# A helical minibinder on the ascorbate-specific PTS EIIA component

The starting design is a 68-residue minibinder that lays its first and third helices against a bacterial target, the EIIA component of the ascorbate-specific PTS system. Every structure and binding effect described here is computed, and none is measured.

Target sequence: MKLQSVDESLIQIDVEAENFEDAVRKSMEPLVAQEYVKPSYVEKILSIYRETGPYIVITTHIALPHADSEAGALKMGIGFTKLKHSVVSGNVANDPVKYLFPLSATDSTKHIQMLSKLAELLGNPSFVEGLDTVTSKEEFIALLTKYEGNEQHDA

Starting design: NSKKLRRKIRRKLFFNLLKKFRKKVKSDELDEELDELFEKLDEVETDEEFDELEKELIEYAQKLEAEQ

The predicted pose of the binder on its target:
């Protein structure tokens, strides 16, 4: 079981951002451009962040930008953005953020399963350490392919 | 350690999901069921328990969609 087929257009490396909100917007730009989400989806994420804090920061250095499908999710997909310089989100335990996995889901079953698979990948220290060594889209794809291939360990 | 980290991340993701469900709930019945799901999330500790909760979350999400 895989997160998805790799869509290279959703992968960005060496991205400069002024602050955490700018990082979120930039991580979502490919998803807006490729019509995975509407611009309103991005504004909803930021609205929730402003009201409730850095809910999308899920583990050390990593954010998962996402909102309800009703806010404007159009196609199922996940991207990746590695920042050139990390940014502070306000989640003291996990700051600073350097890696963002923007997520769009239109189907609740696949969405929840995707969250569990992502937790499996991000819970693997070797995968996370590998993110720091990535310098290109091709290297990210190779890293992801390497770690998605071992999903059968639980049998 | 990797099991603990994976479960911690999964708990955080499920918690975020439940909070989003709260904003969409219209009926008292589904709101009460959501309270039960929050309680279960606090109690789960094993991969098997997380897997069962995931099934419940999927079923709950389908009920919310039907309410819309």
């Amino acid at each position: 079981m895989k997160l998805q087929s790799v869509d290279e257009s959703l992968i960005q490396i060496d991205v400069e951002a002024e602050n955490f909100e700018d990082a979120v917007r930039k991580s979502m730009e490919p998803l807006v451009a490729q019509e995975y989400v509407k611009p309103s989806y991005v504004e909803k994420i930021l609205s929730i962040y402003r009201e409730t804090g850095p809910y999308i920061v899920i583990t050390t250095h990593i954010a998962l930008p996402h909102a309800d499908s009703e806010a404007g999710a159009l196609k199922m997909g996940i991207g990746f953005t590695k920042l050139k310089h990390s940014v502070v989100s306000g989640n003291v335990a996990n700051d600073p953020v350097k890696y963002l996995f923007p997520l769009s889901a239109t189907d609740s079953t696949k969405h929840i399963q995707m969250l569990s698979k992502l937790a499996e990948l991000l819970g693997n220290p070797s995968f996370v350490e590998g993110l720091d060594t990535v310098t290109s889209k091709e290297e990210f794809i190779a890293l992801l392919t390497k770690y998605e291939g071992n999903e059968q360990h639980d049998a | 350690n990797s099991k603990k980290l994976r479960r911690k991340i999964r708990r955080k993701l499920f918690f975020n999901l439940l909070k989003k469900f709260r904003k969409k709930v219209k009926s008292d019945e589904l709101d009460e069921e959501l309270d039960e799901l929050f309680e279960k999330l606090d109690e789960v500790e094993t991969d098997e328990e997380f897997d069962e909760l995931e099934k419940e979350l999927i079923e709950y999400a389908q009920k919310l969609e039907a309410e819309q």

Target residues are always identified as the target's, and all others belong to the binder. Helix 1 supplies most of the interface. I9, L13 and L17 rest on a largely nonpolar surface that includes target I58, I112, L115, A119 and L122, while R10 hydrogen-bonds to target S116 and N16 to the backbone of target Y55. From helix 3, E54, Q62 and E65 hydrogen-bond to target S116, T109 and S108, respectively.

Each step makes substitutions in the baseline, the best design up to that point.

## The margins of the interface

With K to W at position 23 and E to Y at position 65, is the variant predicted to bind more strongly than the starting design? No, more weakly. W23 only grazes the target, as the lysine did. Y65, on helix 3, trades the hydrogen bond to target S108 for one to target D68, and R10 loses its bond to target S116. The lost bonds may outweigh the new one, though neither substitution is tested alone.

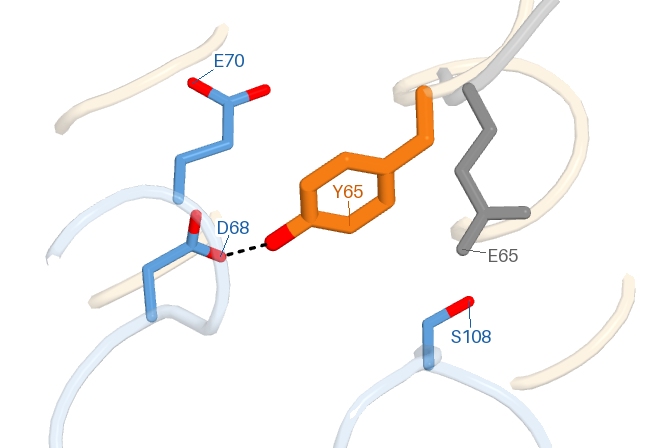
E to Y at position 65 near target D68, E70 and S108, with the old side chain gray, the new one orange and target residues blue. Only one of the repeated predictions is pictured each time, with dashes for its possible hydrogen bonds; the discussion ignores those that don't recur across predictions.

Does F to Y at position 21 make a better, worse or equivalent predicted binder? A better one. On helix 1, F21 has no steady target contact, and Y21 just brushes target I112. Tyrosine keeps the ring and adds a hydroxyl that may suit a partly exposed site, but so faint a contact hardly explains the gain. This variant becomes the baseline.

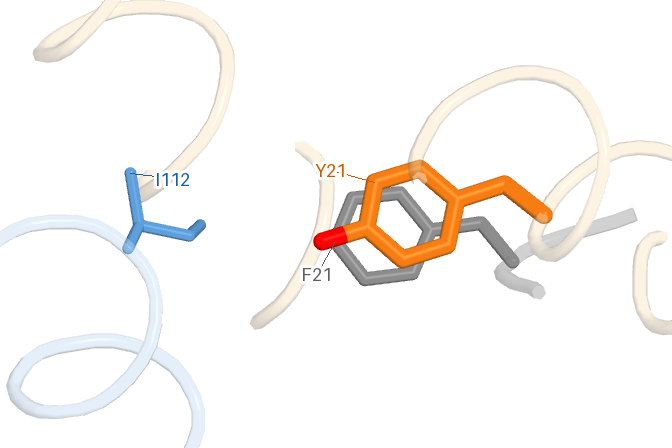
F to Y at position 21, with target I112.

How do N to L at position 16 and Y to H at position 21 affect the modelled bound state? They destabilise it. Leucine cannot make the asparagine's hydrogen bond to the backbone of target Y55, and H21 loses the light touch on target I112. Either loss could matter, and new packing of S2 on target P125 does not make up for them.

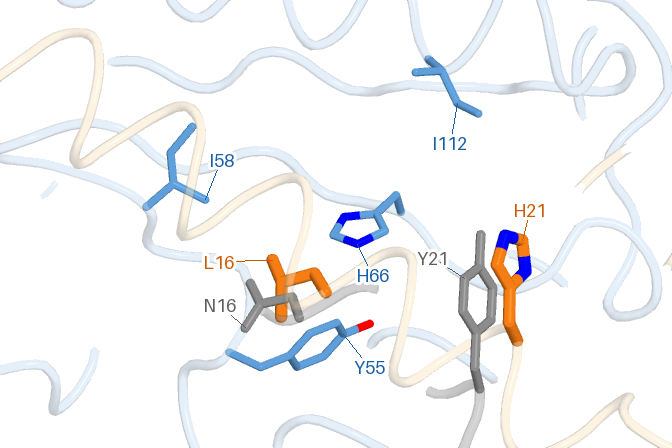
N to L at position 16 and Y to H at position 21, with target Y55, I58, H66 and I112.

True or false: with S to N at position 2, the design is expected to bind less tightly than the baseline. False; predicted binding is roughly equal. In the loop before helix 1, the serine skims target G123 and P125, whereas the asparagine settles against that proline. This peripheral contact seems to add little, and the baseline stays.

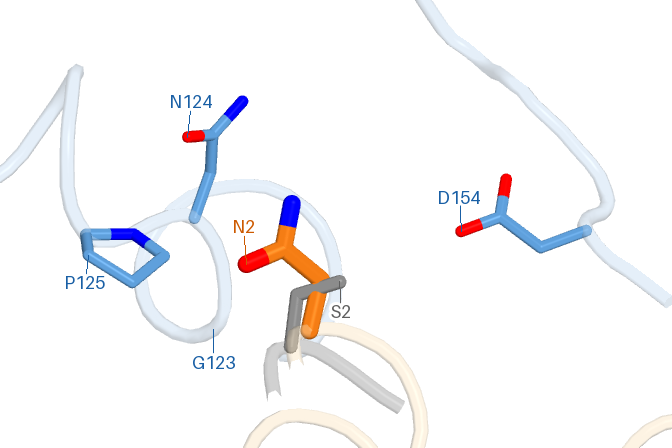
S to N at position 2, with target G123, N124 and P125.

Is Y to F at position 60 predicted to be better, worse or a tie? A tie. Neither ring makes steady contact with the target from this spot on helix 3, so removing the hydroxyl presumably leaves the interface alone. Y60 is kept.

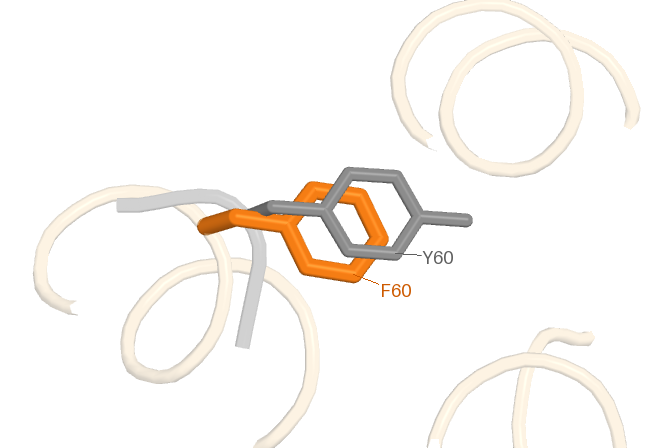
Y to F at position 60, with no target residue close enough to draw.

Does L to F at position 57 give a stronger predicted binder than the baseline? No, a weaker one. Both side chains reach only lightly from helix 3 to target I112, but with phenylalanine present, L17 no longer packs on that residue. The larger ring may disturb its neighbour without adding useful contact of its own.

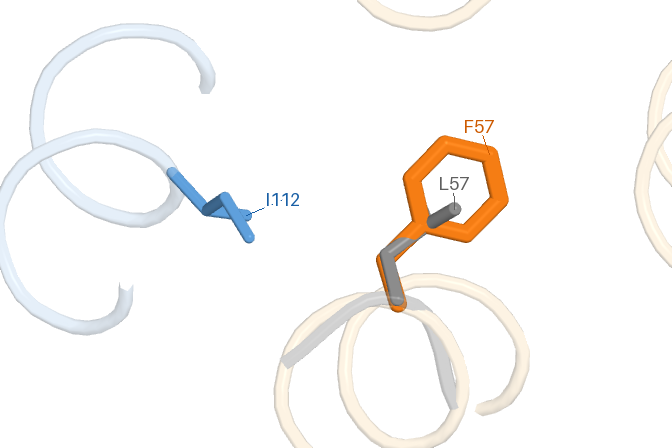
L to F at position 57, with target I112.

## Beside the target's acidic residues

Taken together, are R to A at position 6 and K to L at position 20 better, worse or equivalent for predicted binding? Better. In the baseline, R6 lies against target E120 and forms a salt bridge with target D154; alanine gives up both for glancing contacts. Further along helix 1, K20 only skims target D68 and H111, whereas L20 packs on target A67. A snug nonpolar contact may be worth more than an exposed ion pair, but the credit cannot be divided. Both substitutions enter the baseline.

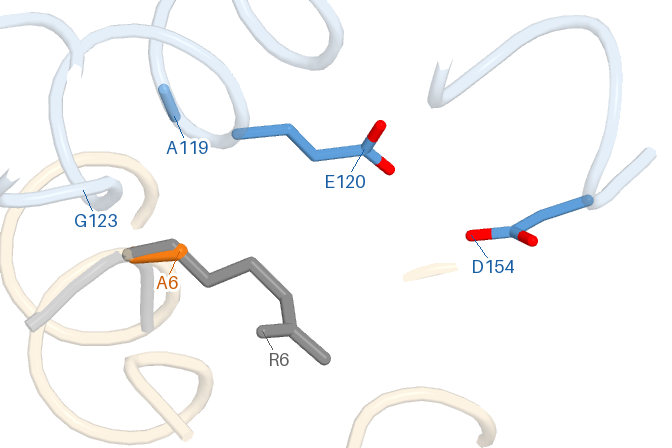
R to A at position 6, with target A119, E120, G123 and D154.

What do L to Y at position 20 and I to T at position 58 do to the modelled complex? They make it less stable. Y20 leaves target A67 to pack against and hydrogen-bond with target D68. On helix 3, the smaller, more polar T58 keeps target T109 but loses target I112. Two nonpolar contacts disappear, and the new bond apparently does not compensate.

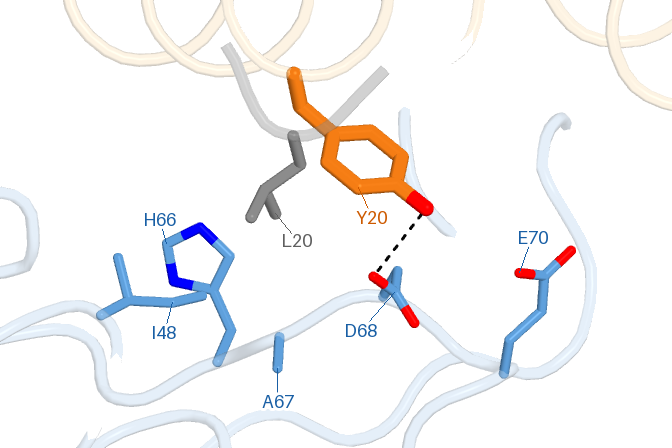
L to Y at position 20, with target H66, A67, D68 and E70.

## Around target I112 and S116

True or false: F to M at position 14 loosens predicted binding. True. In the baseline, F14 reaches from helix 1 to pack on target I112, while M14 finds no steady contact. Methionine is also nonpolar, so the broad, rigid shape of the ring is probably what counts.

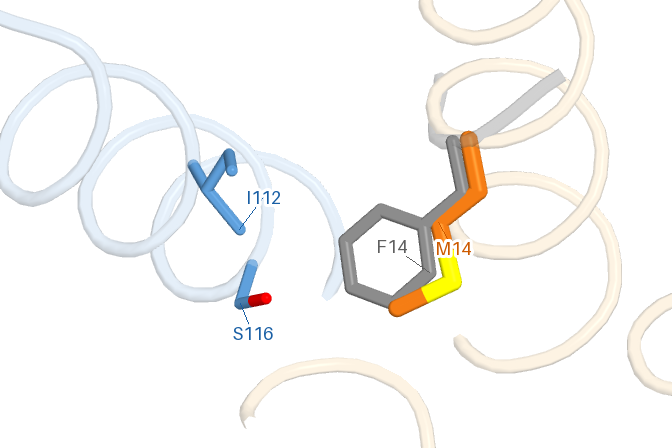
F to M at position 14, with target I112 and S116.

Would the predictions tag F to V at position 14 with E to N at position 54 as better, worse or a tie? Worse, by a large margin. The short valine also misses target I112. N54 keeps the glutamate's packing on target I112 and its hydrogen bond to target S116, but R10 loses its own bond to that serine. Losing the ring likely contributes, although the asparagine may share the cost.

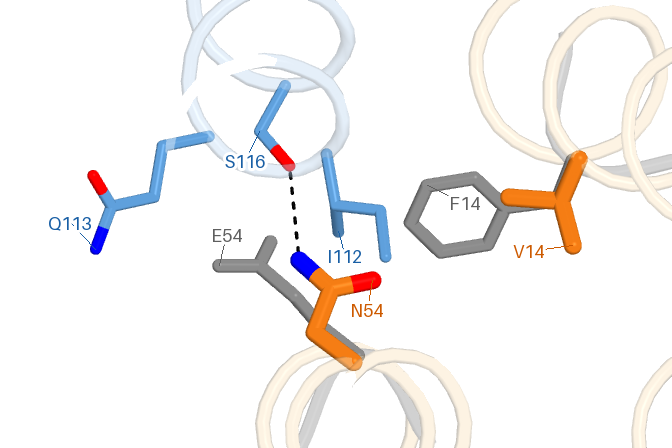
F to V at position 14 and E to N at position 54, with target I112, Q113 and S116.

Is the variant with E to K at position 54 expected to bind more strongly than the baseline? No, more weakly. K54 still packs on target I112 but makes no hydrogen bond to target S116. R10 also leaves target S116 and A119, forming a salt bridge with target E120 instead. Lysine cannot accept a hydrogen bond and may repel the arginine, which would explain why both bonds to the serine go.

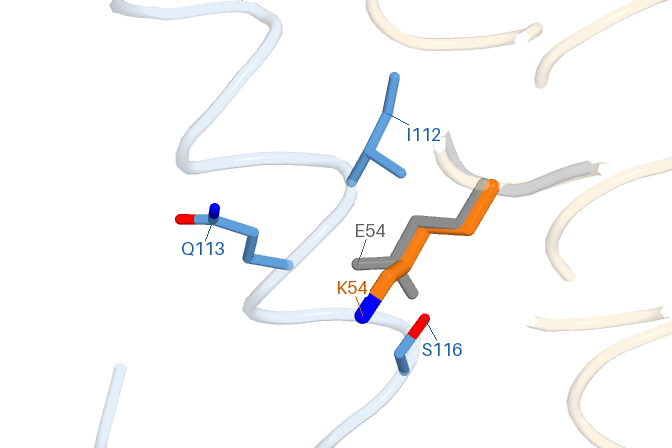
E to K at position 54, with target I112, Q113 and S116.

Do L to I at position 20 and E to Q at position 54 yield a better, worse or equivalent predicted binder? An equivalent one. I20 packs on target D68 in place of target A67, and Q54 preserves both the packing on target I112 and the bond to target S116. Unless the substitutions offset each other, position 54 needs reach and hydrogen bonding more than negative charge. The baseline is unchanged.

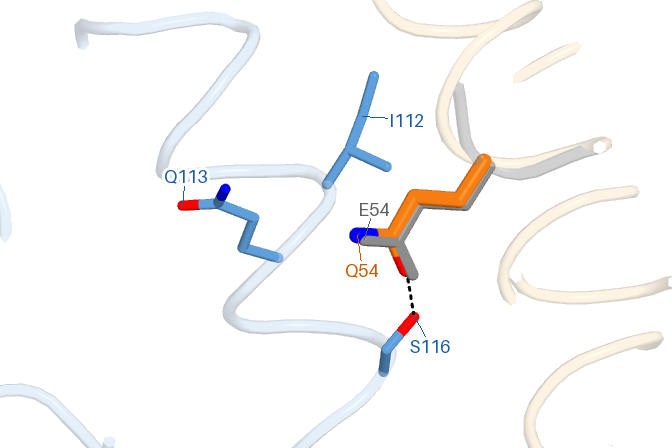
E to Q at position 54, with target I112, Q113 and S116.

## The first half of helix 1

How does the modelled bound state respond to L to Q at position 5 and N to L at position 16? It is essentially unaltered. Q5 stays against target G123 and adds a hydrogen bond to target T59. L16 forfeits the backbone bond to target Y55 but packs on target Y55 and H66. These gains and losses may balance, so the asparagine's bond seems dispensable in this setting. Neither substitution is kept.

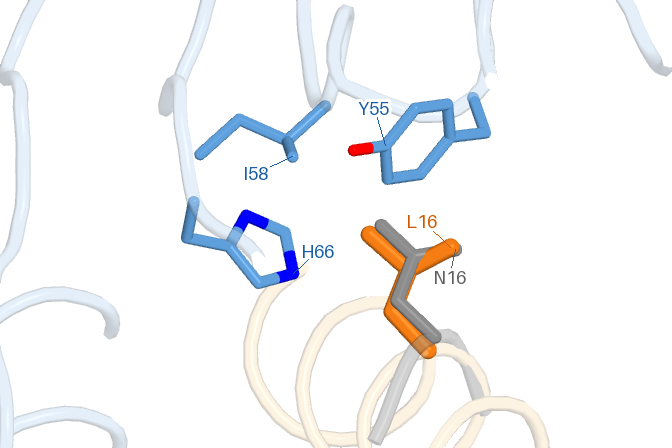
N to L at position 16, with target Y55, I58 and H66.

True or false: A to N at position 6 is predicted to weaken binding. True. Alanine lightly touches target A119, E120 and G123, while asparagine presses on target E120 without forming a hydrogen bond. An unpaired amide there may be costly, and asparagine is also a poorer helix former than alanine.

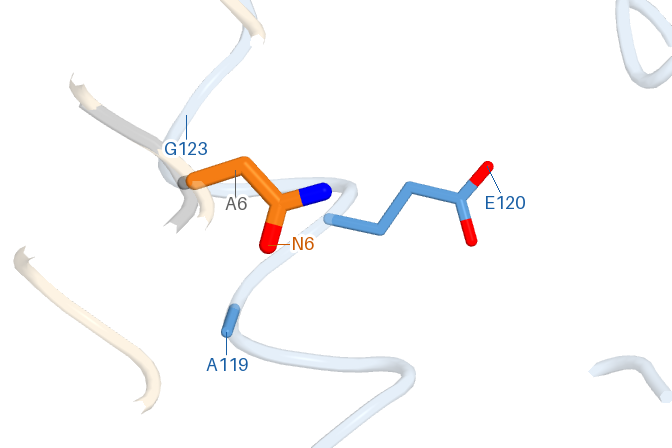
A to N at position 6, with target A119, E120 and G123.

Does L to R at position 5 come out better, worse or tied in predicted binding? Tied. The arginine keeps the leucine's contact with target G123 and extends to target P125, while K23 gains a salt bridge with target E51. These additions bring no clear benefit, which suggests a tolerant edge position, and L5 stays.

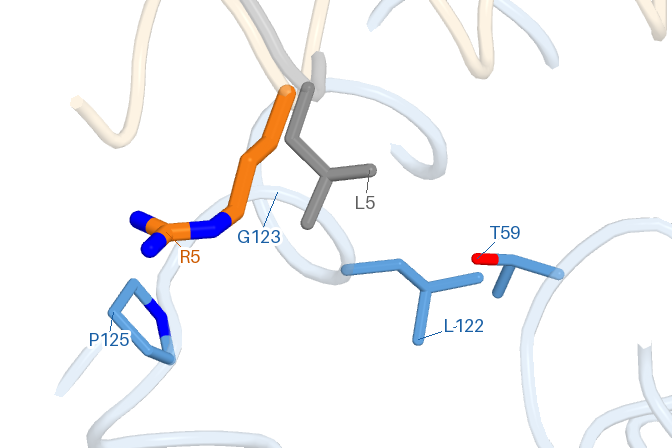
L to R at position 5, with target T59, L122, G123 and P125.

Do I to W at position 9 and Q to R at position 62 strengthen predicted binding? No, they weaken it greatly. W9 keeps the isoleucine's contacts with target T59, A119 and L122 and adds target I58, and L13 gains target A119. On helix 3, R62 loses the glutamine's hydrogen bond to target T109. The bulky ring may crowd its site despite the extra contacts, but its effect cannot be separated from the lost bond.

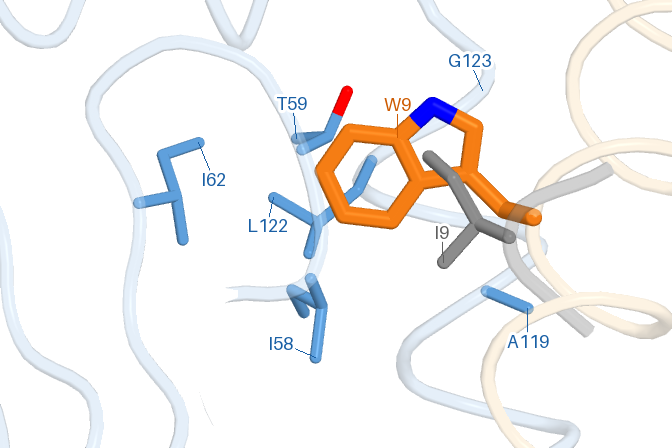
I to W at position 9, with target I58, T59, A119 and L122.

Is K to V at position 12 expected to make binding better, worse or equivalent? Equivalent. Both side chains pack on target I58, so the lysine probably contributes through its carbon chain rather than its charge. K12 remains in the baseline.

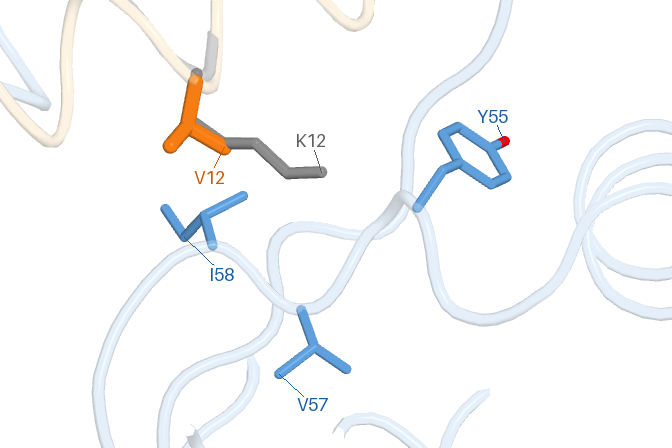
K to V at position 12, with target Y55, V57 and I58.

What is the impact of I to E at position 9 and K to Y at position 12 on the modelled bound state? It is strongly destabilised. Y12 still packs on target I58. E9 hydrogen-bonds to target T59 but loses target L122, while R10 comes away from target S116 and A119, and F14 from target I112. A carboxylate in a mostly nonpolar site is the likelier cause, though the tyrosine is not tested alone.

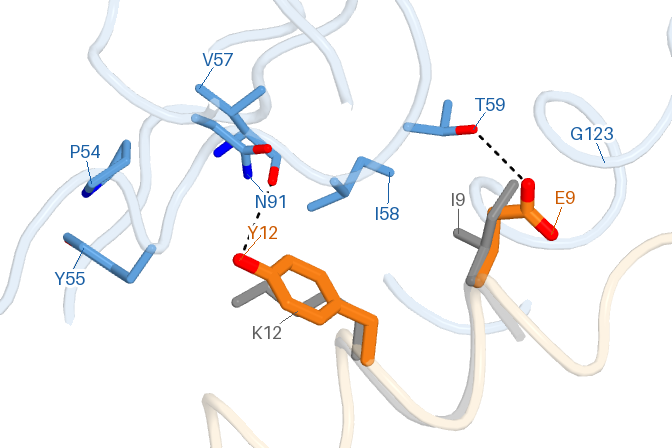
I to E at position 9 and K to Y at position 12, with target Y55, V57, I58 and T59.

## What the target wants

The best design carries R to A at position 6, K to L at position 20 and F to Y at position 21. It is predicted to bind better than the starting design, with a confidently modelled interface.

Final design: NSKKLARKIRRKLFFNLLKLYRKKVKSDELDEELDELFEKLDEVETDEEFDELEKELIEYAQKLEAEQ

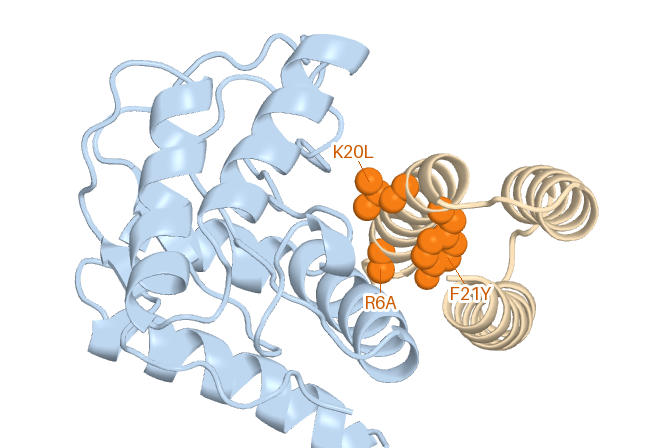
The final complex, with the target pale blue, the binder pale orange and the side chains that differ from the start as orange spheres.

The predictions favor a well-fitted nonpolar core: I9 against target T59, A119 and L122, L13 against target I58 and L115, and F14, L17, L57 and I58 around target I112. Polar anchors complete it, with R10 and a glutamate or perhaps glutamine at position 54 bonding to target S116, and Q62 to target T109. Every variant that loses the R10 bond fares worse. Around this core, the predictions favor alanine at position 6, an aliphatic side chain at 20 and tyrosine at 21, while positions 2, 5, 12 and 60 tolerate some change.

They argue against giving up the ring at position 14, or placing phenylalanine at 57, lysine at 54 or asparagine at 6. On the less certain evidence of paired substitutions, bulk or charge at position 9 is also best avoided. Extra salt bridges and hydrogen bonds are no guarantee of better predicted binding, especially when they come at the expense of core packing or the bonds to target S116.